Designing a minibinder for the flagellar secretion chaperone FliS from Clostridia

Target sequence: MADVNPYQAYLQNTVMMANHKELPALLYDGVLKFLGRAQKAIEAGEVPAAHEALIRAQEIINHLHATLDRNYEISADLAAIYEYCLRRLAEANLKKDAAIVAEVAELIKDLASTWRQAMARVGTNGAASGGS

Starting binder: QRLLLRLLSEDGDGFGEILQKLYPKPGDEETDRLAARVAEDFARDEDDEESQRLARALAEYVPASRRERRRRERRRRQ

This is the structural model for those sequences.
């Protein structure tokens, strides 16, 4: 009385790997959402709300930084980007400067787009590279 | 900006594989907690269909990740 056939196990494993591949881009979207709240709060003079939104954004970036596998050369580039964003957001929070928040939002948007483009090539082709 | 251009210029076959390895596998408790908090936030944008779709994706990730962790723990104890 079969229970889970091999096809169902294959599909569940494939979905799990796809979600893992997309998780960083979803987290980048979360950062952008919190940065948008921070911009609105700064413009409205709502200092506690701006502080909380910026802290939430920094928590996500810090997690991405802390879980980054440092064995790859590109990891140094990503770590530098995360470190820069964290420093800039700390300054934006201190000065309540929406222009700095917008600067960081553009960087995160570019990361999210780059990540999604790279993952789409892998996910679309399965085992094959993106090719030419 | 230069760092992003460097990432884009390394868009060979290995780039996607390296990106897949940059983050921990499913089952990480801190990642699950973070994902759940972000999903709750996206769910509050009831008028934004894209936020609702993203909230569902994050919400589905968390239970699957937790089930896999518990499954691994049970197998290790047996």
């Amino acid at each position: 009385m079969a229970d889970v056939n091999p096809y169902q196990a294959y599909l569940q494993n494939t979905v799990m790997m796809a979600n893992h591949k997309e998780l960083p881009a979803l987290l980048y979207d979360g950062v952008l959402k919190f940065l948008g709240r921070a911009q609105k709060a700064i413009e409205a003079g709502e200092v506690p709300a701006a502080h909380e939104a910026l802290i939430r954004a920094q928590e996500i970036i810090n997690h991405l930084h802390a879980t980054l596998d440092r064995n790859y050369e590109i990891s140094a580039d990503l770590a530098a980007i995360y470190e820069y964003c964290l420093r800039r957001l700390a300054e934006a929070n201190l000065k309540k400067d929406a222009a700095i928040v917008a600067e960081v939002a553009e960087l995160i948007k570019d990361l999210a787009s780059t990540w999604r483009q790279a993952m789409a090539r892998v996910g679309t082709n399965g085992a094959a590279s993106g090719g030419s | 900006q230069r760092l992003l251009l460097r990432l884009l210029s390394e868009d060979g076959d290995g780039f996607g594989e390296i990106l897949q390895k940059l983050y921990p596998k499913p089952g990480d408790e801190e990642t699950d907690r973070l994902a759940a908090r972000v999903a709750e936030d996206f769910a509050r944008d009831e008028d934004d269909e894209e936020s609702q779709r993203l909230a569902r994706a994050l919400a589905e990730y968390v239970p699957a990740s937790r089930r896999e962790r518990r499954r691994r723990e049970r197998r290790r104890r047996q």

None of these binders has been made or tested; all structures and binding effects are computed predictions.

Does swapping the binder's L to F at position 7, S to A at 65 and E to Q at 68 improve predicted binding?

Result: No, it is about the same. F7 keeps the leucine's contact with target I74 and adds T114, so a ring seems to fit without helping. A65 and Q68 make no lasting target contact. The starting binder remains the working design.

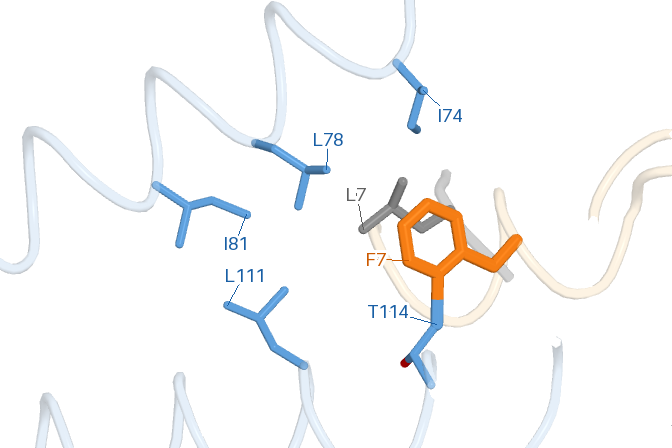
L to F at binder position 7 near target I74 and T114, with the old side chain gray, the new one orange and target residues blue. Here and below, any dashes link polar atoms that lie close in one sampled model; the text counts only contacts that most of the models share.

True or false: swapping K to E at position 25, L to V at 54 and L to R at 58 weakens predicted binding?

Result: True, and by a lot. Both leucines originally rest against target L26, and L54 also meets D29, while K25 only grazes target H20. The new design cannot be placed reliably on the target. Shortening one leucine and putting a charge in place of the other may spoil a hydrophobic patch.

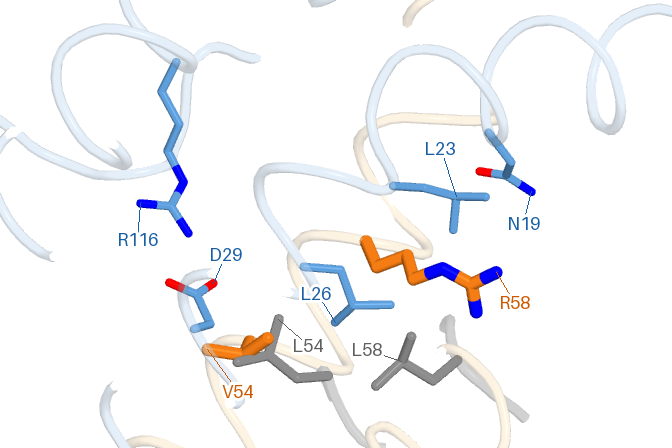
L to V at position 54 and L to R at 58, near target L23, L26 and D29.

If I introduce L to F at position 54 and L to N at 58, does predicted binding go down?

Result: Yes, it drops steeply, again with no dependable bound arrangement. A bulky ring and a small polar amide replace the two leucines covering target L26. The pair appears important, though neither position is tested alone.

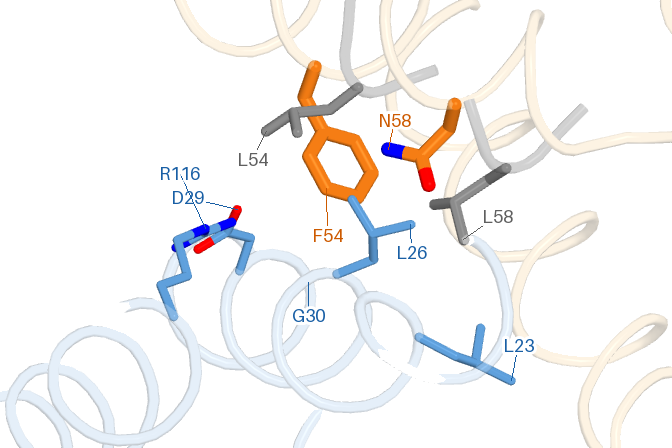
L to F at position 54 and L to N at 58, near target L26, D29 and G30.

Does swapping L to M at position 3, L to A at 22 and L to K at 34 make a better predicted binder?

Result: No, a far worse one, whose placement is uncertain. In the working design, L3 touches target I81, L22 meets L68 and W115, and L34 lies against I60 and H63. Alanine removes hydrophobic bulk and lysine brings charge to a largely nonpolar contact; either could be responsible.

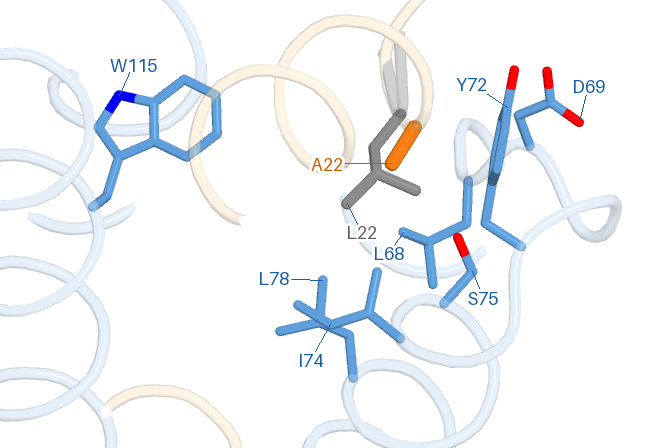
L to A at position 22, near target L68 and W115.

True or false: swapping L to F at position 34, A to G at 35 and D to E at 41 lowers predicted affinity?

Result: True, it weakens. F34 keeps target I60 and H63 and adds E59, but E41 loses the aspartate's salt bridges to target R37 and R56. The hydrogen bond from binder T31 to target H63 also disappears. Glycine, though off the interface, may loosen the third helix.

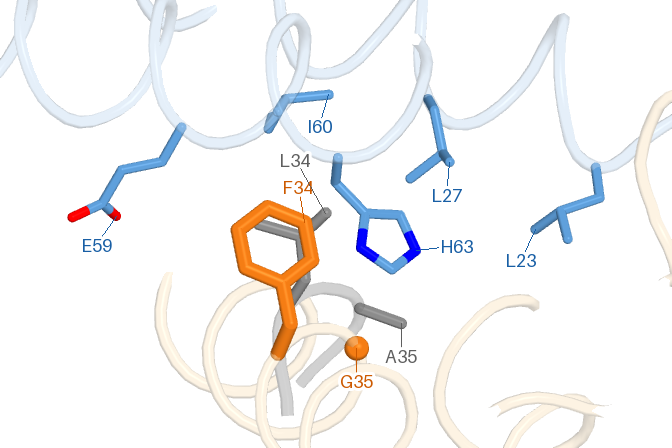
L to F at position 34 and A to G at 35, near target E59, I60 and H63.

If I introduce L to V at position 3 and E to Y at 30, does predicted binding fall?

Result: No, it holds steady. V3 touches target D77 instead of I81, which binder L4 now covers, perhaps compensating. Y30 only brushes target H63, as the glutamate does. The working design is still the starting binder.

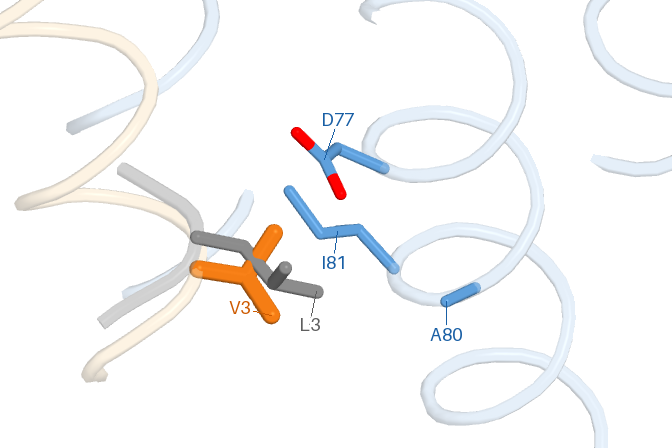
L to V at position 3, near target D77 and I81.

Does swapping I to K at position 18 and Y to A at 23 strengthen predicted binding?

Result: Yes, it does, and this becomes the working design. K18 gives up the isoleucine's contact with target Y72. Loop residue Y23 touches target P24, L64 and W115 and hydrogen-bonds to Y82; alanine keeps only P24. Meanwhile the binder's own P24 shifts from target T67 to L23 and L64. The smaller side chain may let the loop settle better, but the swaps are not separated.

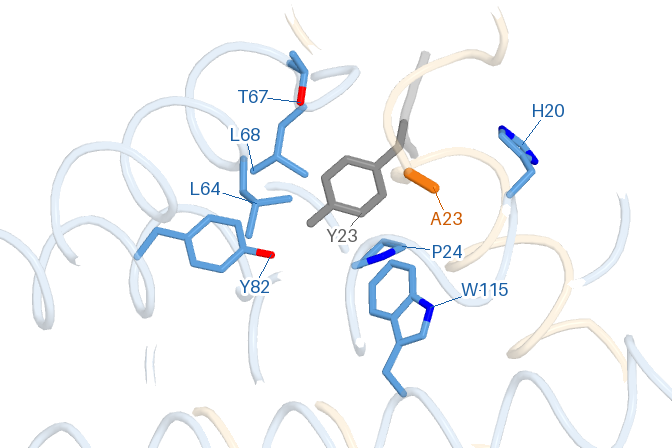
Y to A at position 23, near target P24, L64, Y82 and W115.

True or false: swapping Q to L at position 20 and E to D at 50 makes a weaker predicted binder?

Result: False, it becomes stronger, and both swaps join the working design. L20 retains the glutamine's contacts with target K21 and M119 and adds H20, while binder A23 reaches target W115. Leucine plausibly suits the methionine and the nonpolar stem of the lysine. Position 50 only skims target K33 either way.

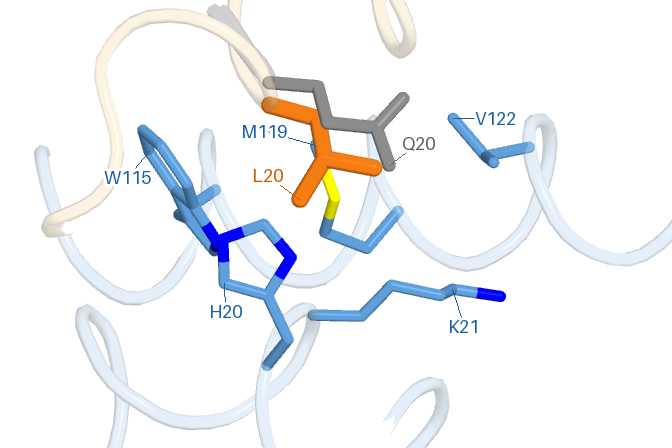
Q to L at position 20, near target H20, K21 and M119.

If I introduce R to G at position 2, L to Q at 5 and D to Q at 41, does predicted binding go down?

Result: No, it goes up, and the working design takes all three. Positions 2 and 5 have no stable target contact before or after. Q41 stays against target F34 but gives up the salt bridges to R37 and R56, and binder E10 now sits near target D77, a like charge. These contacts do not explain the gain.

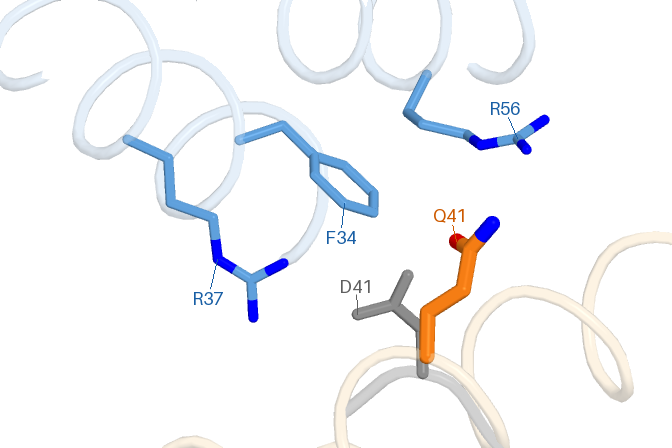
D to Q at position 41, near target F34, R37 and R56.

Does swapping L to M at position 4 and K to A at 21 give a better predicted binder?

Result: No, a worse one. L4 only grazes target D110, whereas M4 reaches L111 and T114. A21 keeps target Y72 and adds a backbone hydrogen bond with D69. However, binder F15 loses target I74 and binder L20 loses M119, so the new contacts may come at the expense of more useful ones.

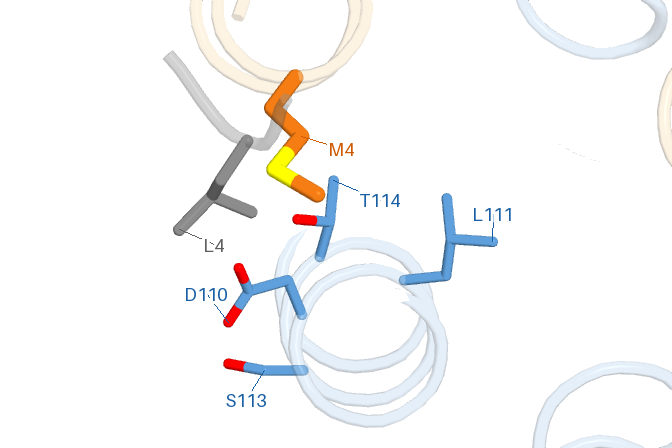
L to M at position 4, near target D110, L111 and T114.

True or false: swapping F to V at position 15 and E to Q at 60 weakens predicted binding?

Result: True, it becomes far weaker. F15, on the second helix, spans target I74, T114 and A118; the short valine scarcely reaches A118. Position 60 has only a glancing contact with target N19 in both designs, so losing the ring is the likelier cause.

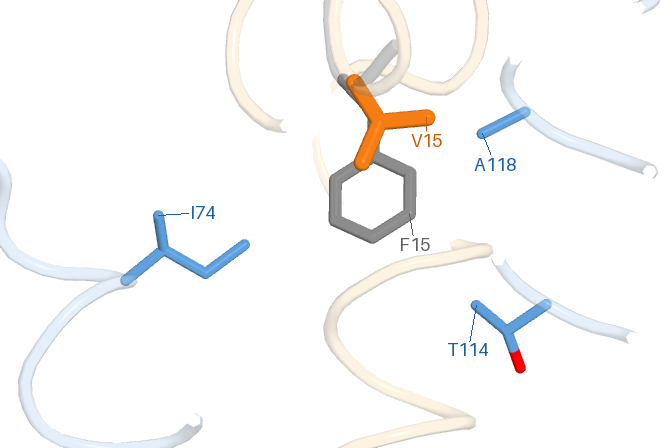
F to V at position 15, near target I74, T114 and A118.

If I introduce D to E at position 13, T to N at 31 and L to F at 34, does predicted binding decline?

Result: No, it holds steady, and the working design is unchanged. N31 preserves the threonine's hydrogen bond to target H63 and also touches L23. F34 meets target L27, I60 and H63, just as leucine does, and position 13 stays off the interface.

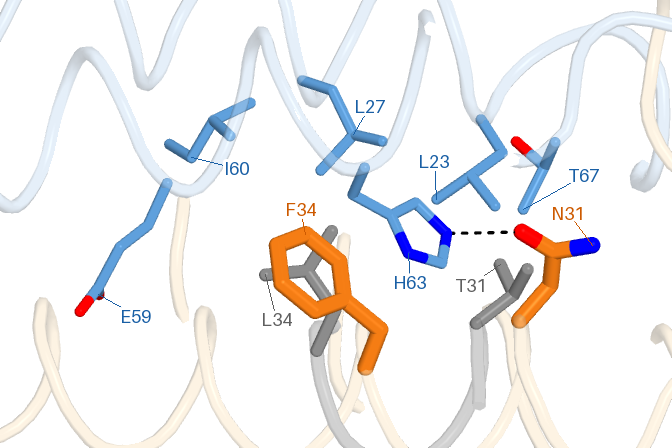
T to N at position 31 and L to F at 34, near target L23, L27, I60 and H63.

Does swapping L to F at position 34, A to V at 35 and R to E at 53 raise predicted affinity?

Result: No, it is no different, and the swaps are left behind. V35 gains a contact with target L23, while F34 trades target L27 for E59. Position 53 makes no persistent contact with either charge. Extra hydrophobic bulk here brings no evident benefit.

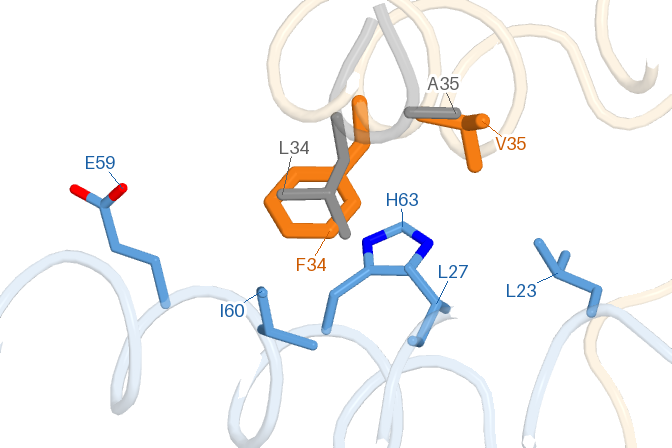
L to F at position 34 and A to V at 35, near target L23, L27, E59 and I60.

True or false: swapping L to F at position 20 and R to Q at 74 reduces predicted binding?

Result: True, it weakens. F20 still touches target H20 and K21 but exchanges M119 for M17. Binder position 74 lies off the interface, which suggests that the ring fits beside target M119 less well than leucine.

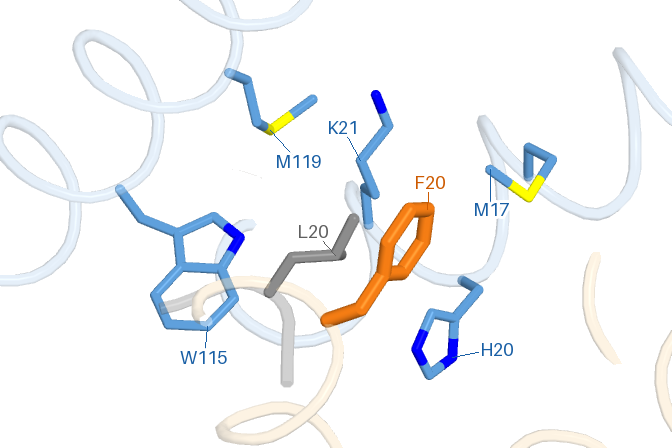
L to F at position 20, near target M17, H20, K21 and M119.

If I introduce L to F at position 34, Q to E at 41 and E to R at 60, does predicted binding go down?

Result: Yes, it drops. The ring at 34 keeps the leucine's partners. E41 leaves target F34 for a salt bridge with R56, and R60, replacing a faint contact with target N19, forms one with E22. Exposed ion pairs compete with water and may add little, but the cause of the drop is unclear.

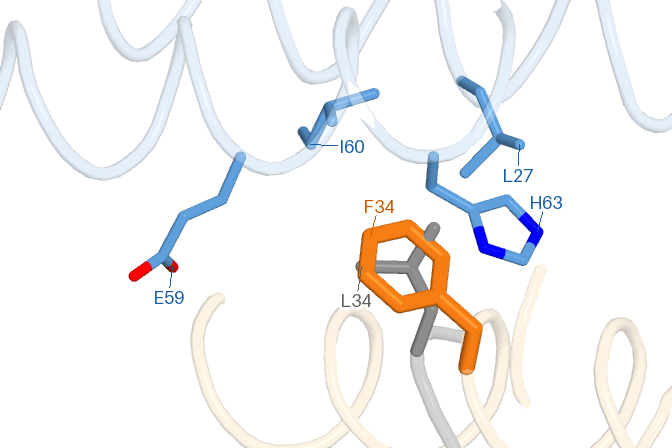
L to F at position 34, near target L27, I60 and H63.

Does swapping G to A at position 16, K to A at 21 and L to F at 34 improve predicted binding?

Result: No, it barely shifts. A16 makes a firmer contact than glycine with target A118, but binder F15 loses that same partner. A21 keeps target Y72, and F34 adds target E59. The gains and losses may cancel, and the working design stays.

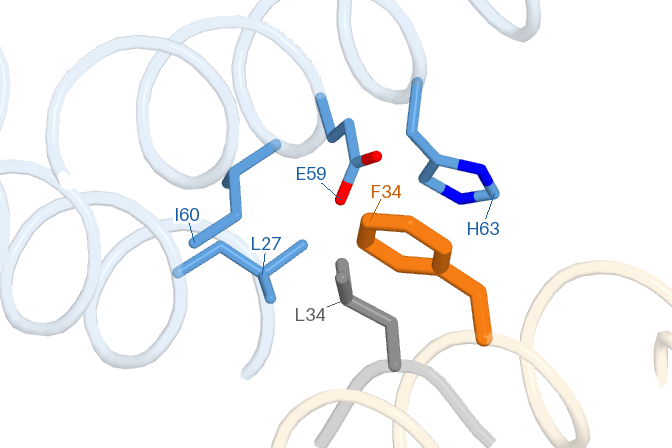
L to F at position 34, near target L27, E59, I60 and H63.

The best design overall is the working design, which has G2, Q5, K18, L20, A23, Q41 and D50 and is predicted to bind far better than the starting binder.

Final binder: QGLLQRLLSEDGDGFGEKLLKLAPKPGDEETDRLAARVAEQFARDEDDEDSQRLARALAEYVPASRRERRRRERRRRQ

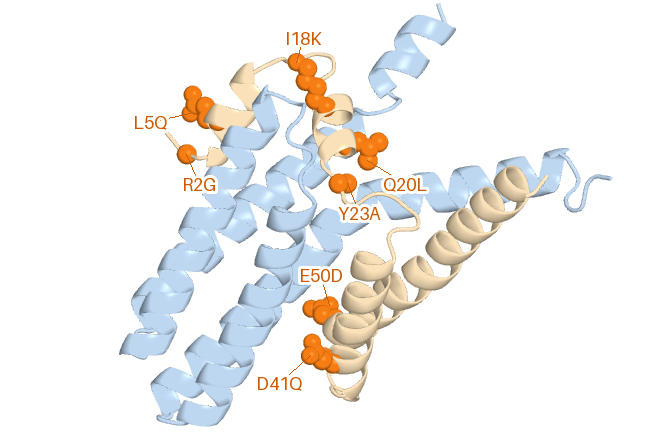
The final complex, with the target pale blue, the binder pale orange and side chains that differ from the start as orange spheres.

For this target, the predictions favor well-fitted hydrophobic side chains on the binder: a large ring at 15 against target I74, T114 and A118, leucine at 20 beside M119, and leucines at 54 and 58 over L26. Leucine at 22, by target L68, also seems worth keeping. Position 34, against target I60 and H63, accepts leucine or phenylalanine, and 31 can hydrogen-bond to H63 with threonine or asparagine. A small residue at 23 and a neutral glutamine at 41 both appear in improved designs.

The predictions argue against shrinking 15 or 22, placing a ring at 20, putting charged or polar residues at 34 or 58, and using glutamate at 41. These swaps all come in groups, so each lesson is an inference, and an added contact or salt bridge is no assurance of stronger predicted binding.